# Designing an antibody Fv against the B5 domain of phenylalanine-tRNA ligase

The target is the B5 domain of the phenylalanine-tRNA ligase beta subunit from Nitrobacter winogradskyi.

Target sequence: PEDRVIDFPLSEIKRLAAIDVPLVEVRRILGHLGFMVAGSGPVVKVAIPTWRTDVQGKADLVEEIVRIVGVDKVPM

Starting heavy chain (HC) and light chain (LC), each numbered sequentially: VH: EVKLEESGGGLVQPGGSMKLSCVASGFTSNFPFMNWVRQSPEKGLEWVAEIDIGDDDDVTYYAESVKGRFTISSDKSKRSVYLQMNNLRAEDTGIYFCSLYKNGLQYWGQGTLVTVSS VL: QAVVTQESALTTSPGETVTLTCRSSTGALTNPLLANWVQEKPDHLFTGLIGGTSKRNPGVPARFSGSLIGDKAALTITGAQTDDEAIYFCALLLGTDWVFGGGTKLTVL

Computed backbone of the complex, before any changes:
Amino acid sequence: PEDRVIDFPLSEIKRLAAIDVPLVEVRRILGHLGFMVAGSGPVVKVAIPTWRTDVQGKADLVEEIVRIVGVDKVPM
Amino acid sequence: EVKLEESGGGLVQPGGSMKLSCVASGFTSNFPFMNWVRQSPEKGLEWVAEIDIGDDDDVTYYAESVKGRFTISSDKSKRSVYLQMNNLRAEDTGIYFCSLYKNGLQYWGQGTLVTVSS
Amino acid sequence: QAVVTQESALTTSPGETVTLTCRSSTGALTNPLLANWVQEKPDHLFTGLIGGTSKRNPGVPARFSGSLIGDKAALTITGAQTDDEAIYFCALLLGTDWVFGGGTKLTVL
């Protein structure tokens, strides 16, 4: 990989945001945001797009995921 | 150069079935998102289905208007995505486009016309 | 159930900056949107412009940029050209569904 790659434990989402998000949903959200996600275990590799200089670490990835999931979870 | 080519459209009566195909070429990465989107004068662009093509299993998503009637599937060896459409209705009439999405990049085919009419 | 709203038509002139917007009927809350932008030219020629809210497709001129402004996704054309005359659609990921707006017809005179 040529871009910056982060090892992303999926458990970080639960730890930092207290929600469970399945890998399928993580991959869909991050993929459409331009990230590349590789792997299928409890820790995946996430390649950070070069235009996302605001994403530096695991907590930033959790924030991106929660931002999208949170919109879906808003009560009607 | 990424190219997408849809086929399989045509005239069909309400209640009928039809299968659309999309052949993708010119990309080297695996695991794209593939979508069917349709366009009609009444509704404009309407997302129909998405397939997340994975190593083991594909994951599929459908618009509410087509759930239970339409099935998106893939054949990785042929670099093809399909849309099986059953119990077709007049409101399913439109131009059906295949689109490919990977790493922030979008590609669209030329469309195939589906007409559902008595 | 969610509706995505775009301006139906905008008119601009060559050299001007124009901003097209895209918002969700359910996106009035605090969070940003995941948006894609696509251009339609005759005859039903669709070209992907912006994915992941802000990423330009290869070959898309730098005058096109995507961003979020408040509760809206925005497509800005800085220095519009006559060949930018087209219909521009946005799509938002709302829950598990992609929802397209009605499209903005941009006229460049």

All structures and changes in binding described here come from a computational model's predictions, and none was measured in the lab.

## Round 1

The mutation is phenylalanine in place of LC Leu29, a CDR-L1 residue with no stable target contact. The variant scores about level with the starting design, which remains the template for further mutations. Phe29 only grazes target Val71, probably too lightly for the larger side chain to matter.

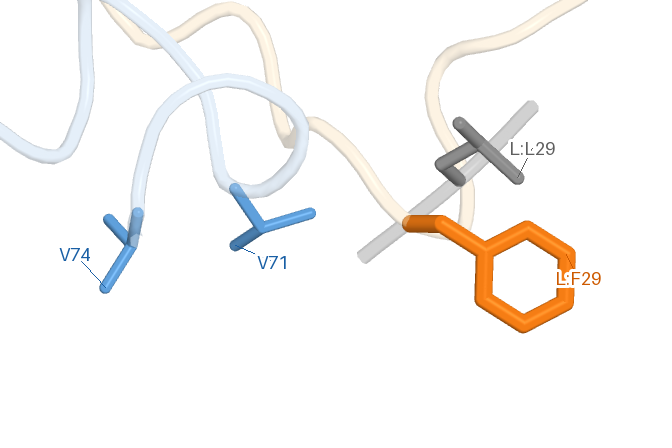
Phenylalanine (orange) in place of LC Leu29 (gray), with target Val71 and Val74 (blue). Only one of the repeated predictions is pictured each time, with dashes for its possible hydrogen bonds; some don't hold up in repeat predictions, and the text doesn't count them.

## Round 2

Valine goes in place of HC Met34 in CDR-H1, and arginine in place of HC Asn103 in CDR-H3. Met34 has no lasting target contact, while Asn103 brushes target Gly34, Met36 and Trp51. The pair scores above the template, and both are kept.

HC Val34 also stays off the target. HC Arg103 forms a salt bridge with target Asp3, hydrogen-bonds to the backbone of Gly34 and lies against Met36. Its reach and positive charge are the likelier source of the gain, although Val34 may contribute indirectly.

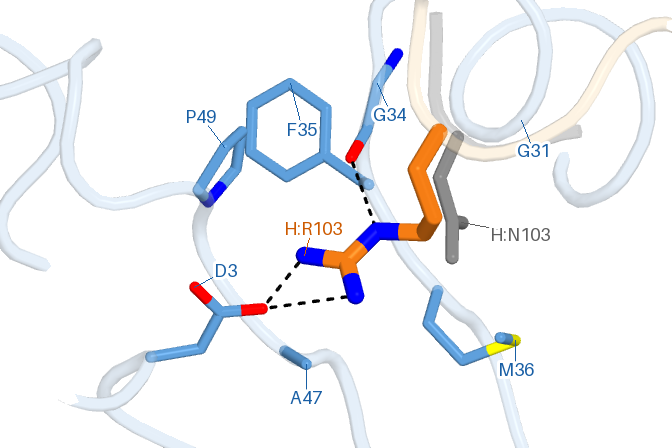
Arginine in place of HC Asn103, with target residues including Asp3, Gly34 and Met36.

## Round 3

This round puts valine in place of HC Pro32 in CDR-H1 and alanine in place of HC Gly104 in CDR-H3. The old residues lightly touch target Arg27 and Gly34, respectively. The result scores far below the template and is dropped.

The model finds no reliable placement for this variant, so there are no contacts to interpret. Proline and glycine both have unusual backbone preferences, and either replacement could reshape a loop.

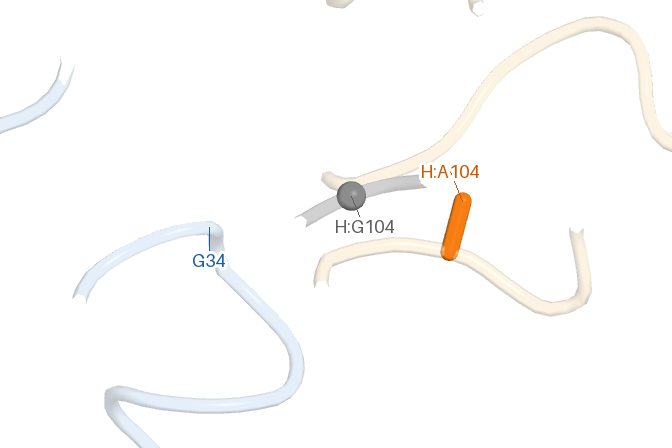
Alanine in place of HC Gly104, overlaid on the template's pose beside target Gly34.

## Round 4

Aspartate is tried in place of HC Arg103, which engages target Asp3, Gly34 and Met36. It scores below the template, so arginine stays.

Asp103 only skims target Gly34, Met36 and Trp51, with neither the salt bridge nor the hydrogen bond. This single mutation supports the idea that a long, positive side chain suits the area around target Asp3, which a short acid may repel.

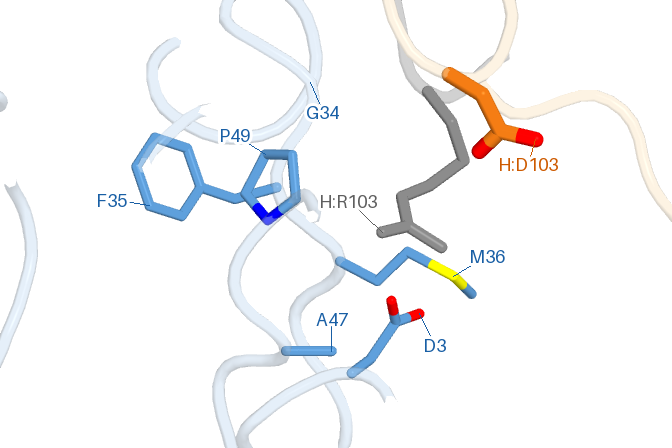
Aspartate in place of HC Arg103, with target residues including Asp3, Gly34 and Met36.

## Round 5

Alanine goes in place of LC Pro32, a CDR-L1 residue that rests against Arg67 in a target helix. The variant scores above the template and replaces it.

Ala32 makes only faint contact with target Arg67 and Ile68, but its neighbors, LC Asn31 and Leu33, gain backbone hydrogen bonds to Arg67. Removing the proline ring probably lets the loop settle into a shape where these bonds outweigh the lost packing.

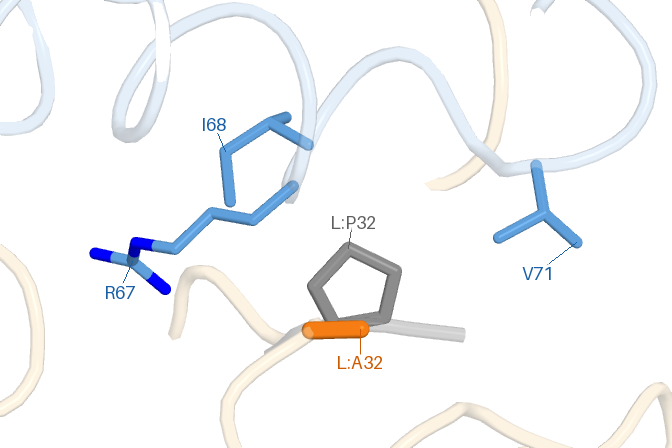
Alanine in place of LC Pro32, with target Arg67, Ile68 and Val71.

## Round 6

The mutations are tryptophan in place of LC Leu34 in CDR-L1 and leucine in place of LC Lys55 in CDR-L2. Leu34 sits against target His32 and Leu33, and Lys55 against target Trp51. Together they score far below the template and are discarded.

LC Trp34 meets target Ile29, His32 and Ile68, while LC Leu55 meets target Leu33. The binder shifts, losing both CDR-L1 backbone bonds to target Arg67 and the contact of HC Arg103 with target Met36. The bulky indole may force this movement, but the loss of lysine could also be responsible.

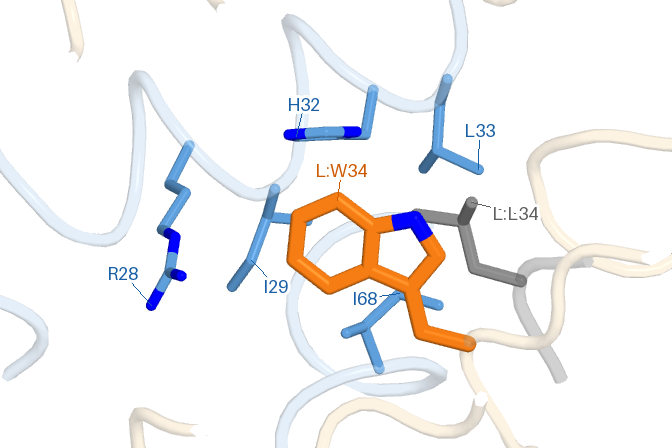
Tryptophan in place of LC Leu34, with target residues including Ile29, His32 and Ile68.

## Round 7

Serine goes in place of HC Phe33 in CDR-H1, along with valine in place of LC Lys55. Phe33 covers target Arg28, Gly31 and His32, and Lys55 lies along target Trp51. The variant scores far below the template, and neither mutation is kept.

No dependable pose is predicted. Serine presumably cannot cover the helix as an aromatic ring does, and valine may be too short to reach Trp51, but the two effects cannot be separated.

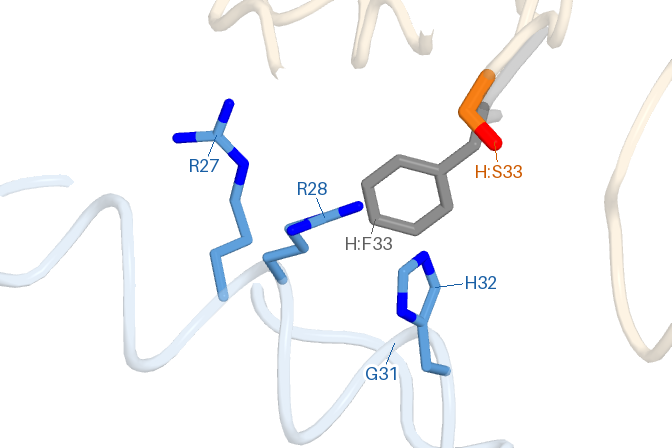
Serine in place of HC Phe33, with target Arg27, Arg28, Gly31 and His32.

## Round 8

CDR-H2 receives tryptophan in place of HC Asp52 and aspartate in place of HC Gly54. Asp52 forms a salt bridge with target Arg27, which Gly54 just reaches. This combination scores far below the template and is set aside.

Trp52 lies against target Val24 and Arg27, Asp54 takes over the salt bridge, and HC Tyr101 gains a hydrogen bond to the backbone of target His32. These favorable-looking contacts do not explain the drop. Crowding by tryptophan or strain in the loop is possible.

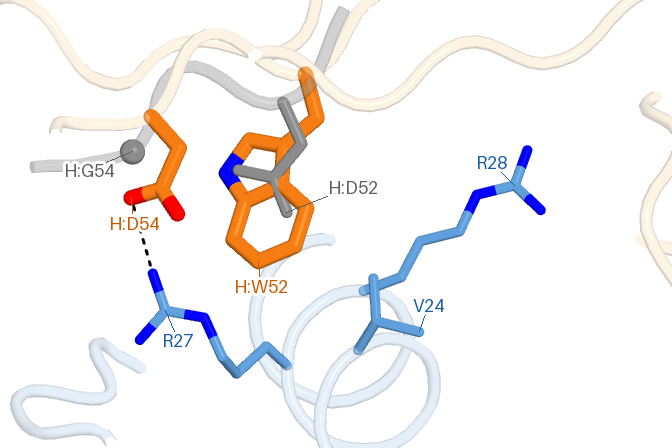
Tryptophan in place of HC Asp52 and aspartate in place of HC Gly54, with target Val24, Arg27 and Arg28.

## Round 9

Here alanine stands in place of HC Gly54, and tyrosine in place of LC Leu34. The glycine grazes target Arg27, and the leucine contacts target His32 and Leu33. Scoring below the template, the pair is not carried forward.

HC Ala54 still only grazes Arg27. LC Tyr34 contacts target Leu33 and Ile68, and both CDR-L1 backbone bonds to target Arg67 disappear. The same loss occurs in round 6, suggesting that a large aromatic at LC 34 displaces the loop, though neither round tests it alone.

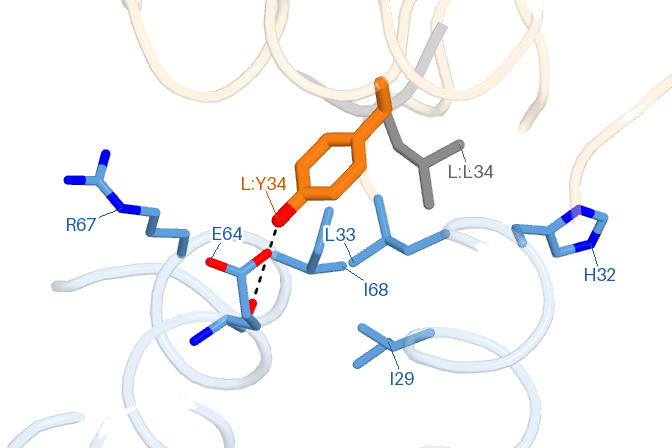
Tyrosine in place of LC Leu34, with target residues including His32, Leu33, Arg67 and Ile68.

## Round 10

Glycine goes in place of HC Phe33, and methionine in place of LC Leu93 in CDR-L3. Phe33 spans target Arg28, Gly31 and His32, whereas Leu93 hardly reaches Arg28. The variant scores far below the template and is dropped.

The model again cannot place the binder with confidence. Both variants lacking Phe33 behave this way, which points to the ring as an anchor, although each carries a second mutation.

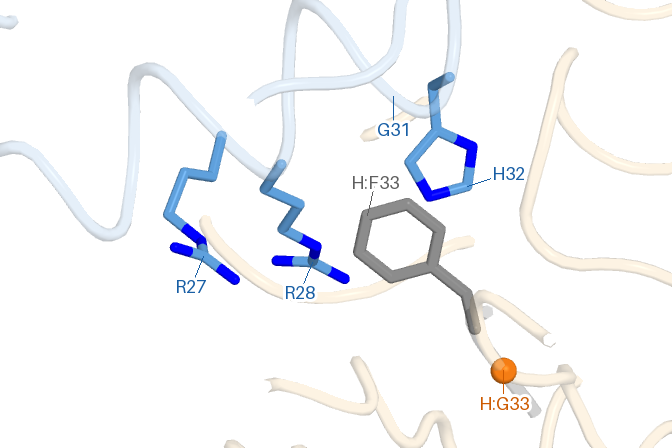
Glycine in place of HC Phe33, with target Arg27, Arg28, Gly31 and His32.

## Round 11

This round puts methionine in place of HC Asp52, the salt-bridge partner of target Arg27, and isoleucine in place of LC Leu34, which contacts target His32 and Leu33. The result scores above the template, and both mutations are adopted.

HC Met52 lies across target Val24, Arg27 and Arg28. LC Ile34 keeps leucine's contacts and adds target Ile68, while HC Tyr101 gains a hydrogen bond to the backbone of target His32. Flexible methionine may fit the nonpolar stems of the arginines, and isoleucine may fill its site without aromatic bulk. Either or both could account for the gain.

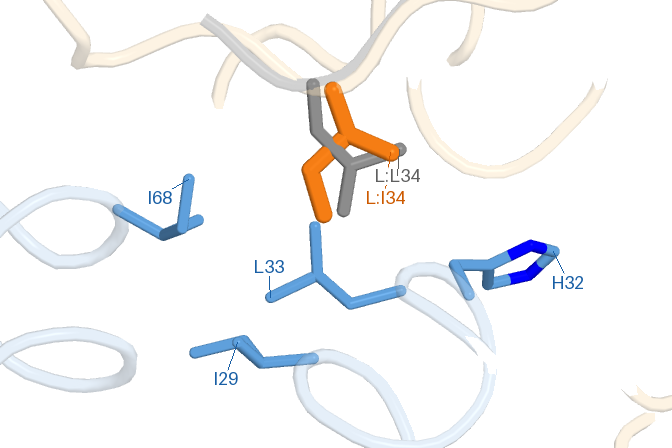
Isoleucine in place of LC Leu34, with target Ile29, His32, Leu33 and Ile68.

## Round 12

The mutations are histidine in place of HC Lys102 in CDR-H3 and isoleucine in place of LC Thr96 in CDR-L3. Lys102 has no consistent target contact, and Thr96 makes a backbone hydrogen bond to target Arg28. The pair scores below the template, which is retained.

HC His102 rests on target Met36, and the backbone bond from LC 96 moves to target His32. LC Ala32 gains packing with target Arg67, and LC Leu93 with His32. However, HC Arg103 loses its bond to target Gly34, LC Asn31 its bond to Arg67, and LC Ile34 its contact with His32. The rearrangement apparently costs more than it returns.

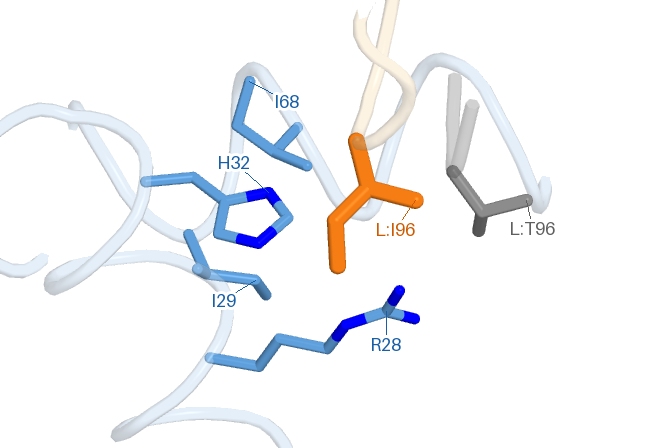
Isoleucine in place of LC Thr96, with the template overlaid on the new pose near target Arg28, Ile29, His32 and Ile68.

## Round 13

Leucine goes in place of HC Val59 in CDR-H2, and valine in place of LC Leu29. Val59 sits against target Val24, and Leu29 now brushes target Val71. The variant scores far below the template and is discarded.

HC Leu59 still contacts Val24, while LC Val29 has no stable target contact. Such small differences do not explain so large a drop.

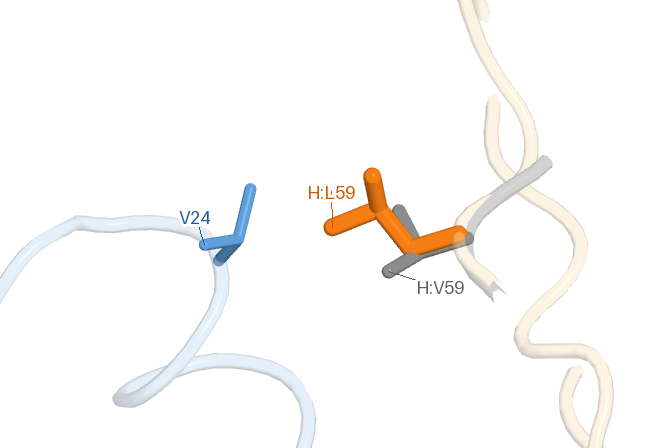
Leucine in place of HC Val59, with target Val24.

## Round 14

CDR-H3 receives isoleucine in place of HC Tyr101 and alanine in place of HC Gly104. Tyr101 lies against target His32 and hydrogen-bonds to its backbone, while Gly104 skims target Gly34. This design scores above the template and takes its place.

Ile101 keeps the packing without the hydrogen bond. Ala104 lightly touches target Gly31 through Gly34 and Trp51, and HC Arg103 gains packing against Gly34. The loop may now fit more closely, though neither mutation is tested alone. Since Ala104 is accepted here, valine in place of HC Pro32 becomes the likelier cause of the drop in round 3.

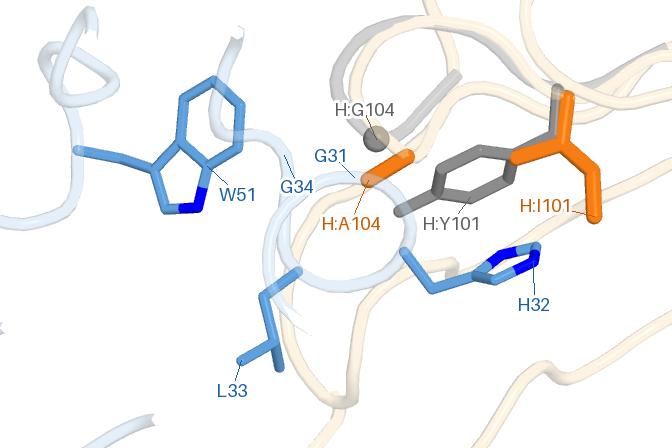
Isoleucine in place of HC Tyr101 and alanine in place of HC Gly104, with target Gly31 through Gly34 and Trp51.

## Round 15

Glutamine is tried in place of HC Gly54, which at this stage has no stable target contact. It scores about the same as the template, and glycine stays.

Gln54 hydrogen-bonds to target Arg27, while LC Asn31 loses its packing against target Arg67. The changes may cancel, or the new bond may offer little over bonding to water.

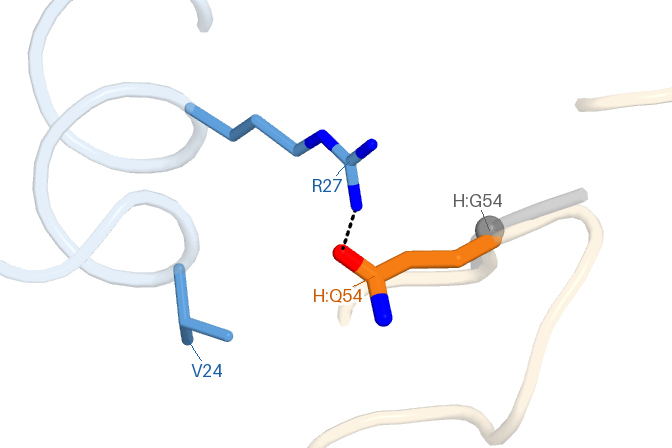
Glutamine in place of HC Gly54, with target Val24 and Arg27.

## Round 16

The sole mutation is histidine in place of HC Lys102, which still lacks a lasting target contact. The variant scores roughly even with the template and is not adopted.

His102 rests on target Met36, but HC Arg103 loses its packing against target Gly34, plausibly an even trade. This suggests that LC Ile96 drives the decline in round 12, although the template has since changed.

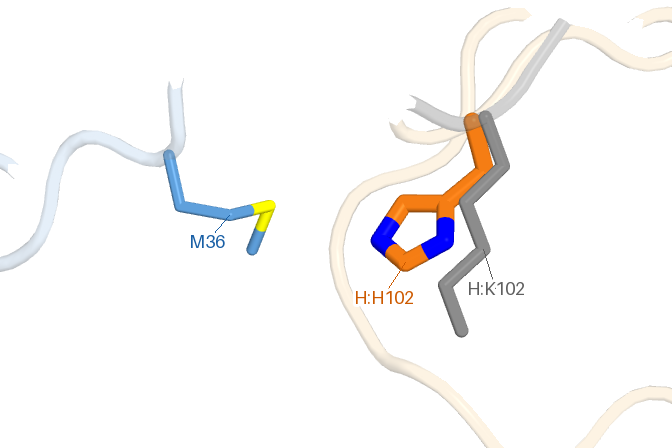
Histidine in place of HC Lys102, with target Met36.

## Round 17

CDR-L1 receives methionine in place of LC Asn31 and glutamine in place of LC Ala32. Asn31 lies against target Arg67 and makes a backbone hydrogen bond to it, while Ala32 grazes Arg67 and Ile68. The pair scores on a par with the template, which stays unchanged.

Met31 keeps the backbone bond, Gln32 brushes target Arg67 through Gly70, and LC Leu29 loses its packing against target Val71. This stretch probably depends more on its backbone than on these two side chains.

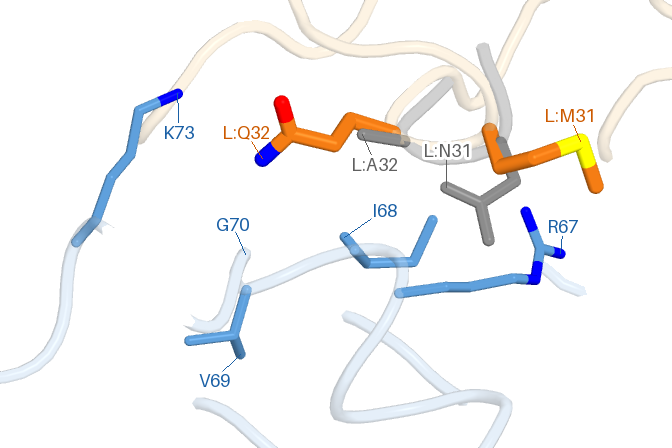
Methionine in place of LC Asn31 and glutamine in place of LC Ala32, with target Arg67 through Gly70 and Lys73.

## The final design

The best design is the template from round 14, which scores far above the start and has a confidently predicted interface. It carries HC Val34, Met52, Ile101, Arg103 and Ala104, together with LC Ala32 and Ile34.

Final sequences: VH: EVKLEESGGGLVQPGGSMKLSCVASGFTSNFPFVNWVRQSPEKGLEWVAEIMIGDDDDVTYYAESVKGRFTISSDKSKRSVYLQMNNLRAEDTGIYFCSLIKRALQYWGQGTLVTVSS VL: QAVVTQESALTTSPGETVTLTCRSSTGALTNALIANWVQEKPDHLFTGLIGGTSKRNPGVPARFSGSLIGDKAALTITGAQTDDEAIYFCALLLGTDWVFGGGTKLTVL

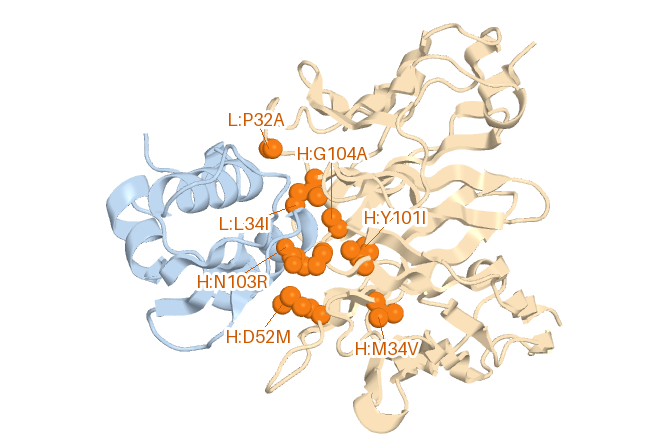
The final complex, with the target in pale blue, the binder in pale orange and side chains that differ from the start as orange spheres.

## What the target wants from a binder

The predictions favor close packing along the target's helical stretch from Val24 to Leu33. The preferred set is an aromatic ring at HC 33, flexible methionine at HC 52, and compact aliphatic residues at HC 59, HC 101 and LC 34. HC Glu50 adds a salt bridge to target Arg28 and a hydrogen bond to His32, while HC Tyr61 and LC Trp98 lie against those two residues, respectively. These three binder positions are never varied.

Around that core, the model favors a long, positive side chain at HC 103 to reach target Asp3, and a proline-free LC 32, which appears to let the CDR-L1 backbone bond to target Arg67. The best design also retains LC Lys55 against target Trp51, LC Leu29 against Val71 and the backbone bond from LC Thr96 to Arg28.

The predictions argue against aspartate at HC 103. On the less certain evidence of paired mutations, they also disfavor small residues at HC 33, large aromatics at LC 34 or HC 52, and branched aliphatic residues at LC 55. Extra contacts from HC 54 or HC 102 bring no predicted gain in binding.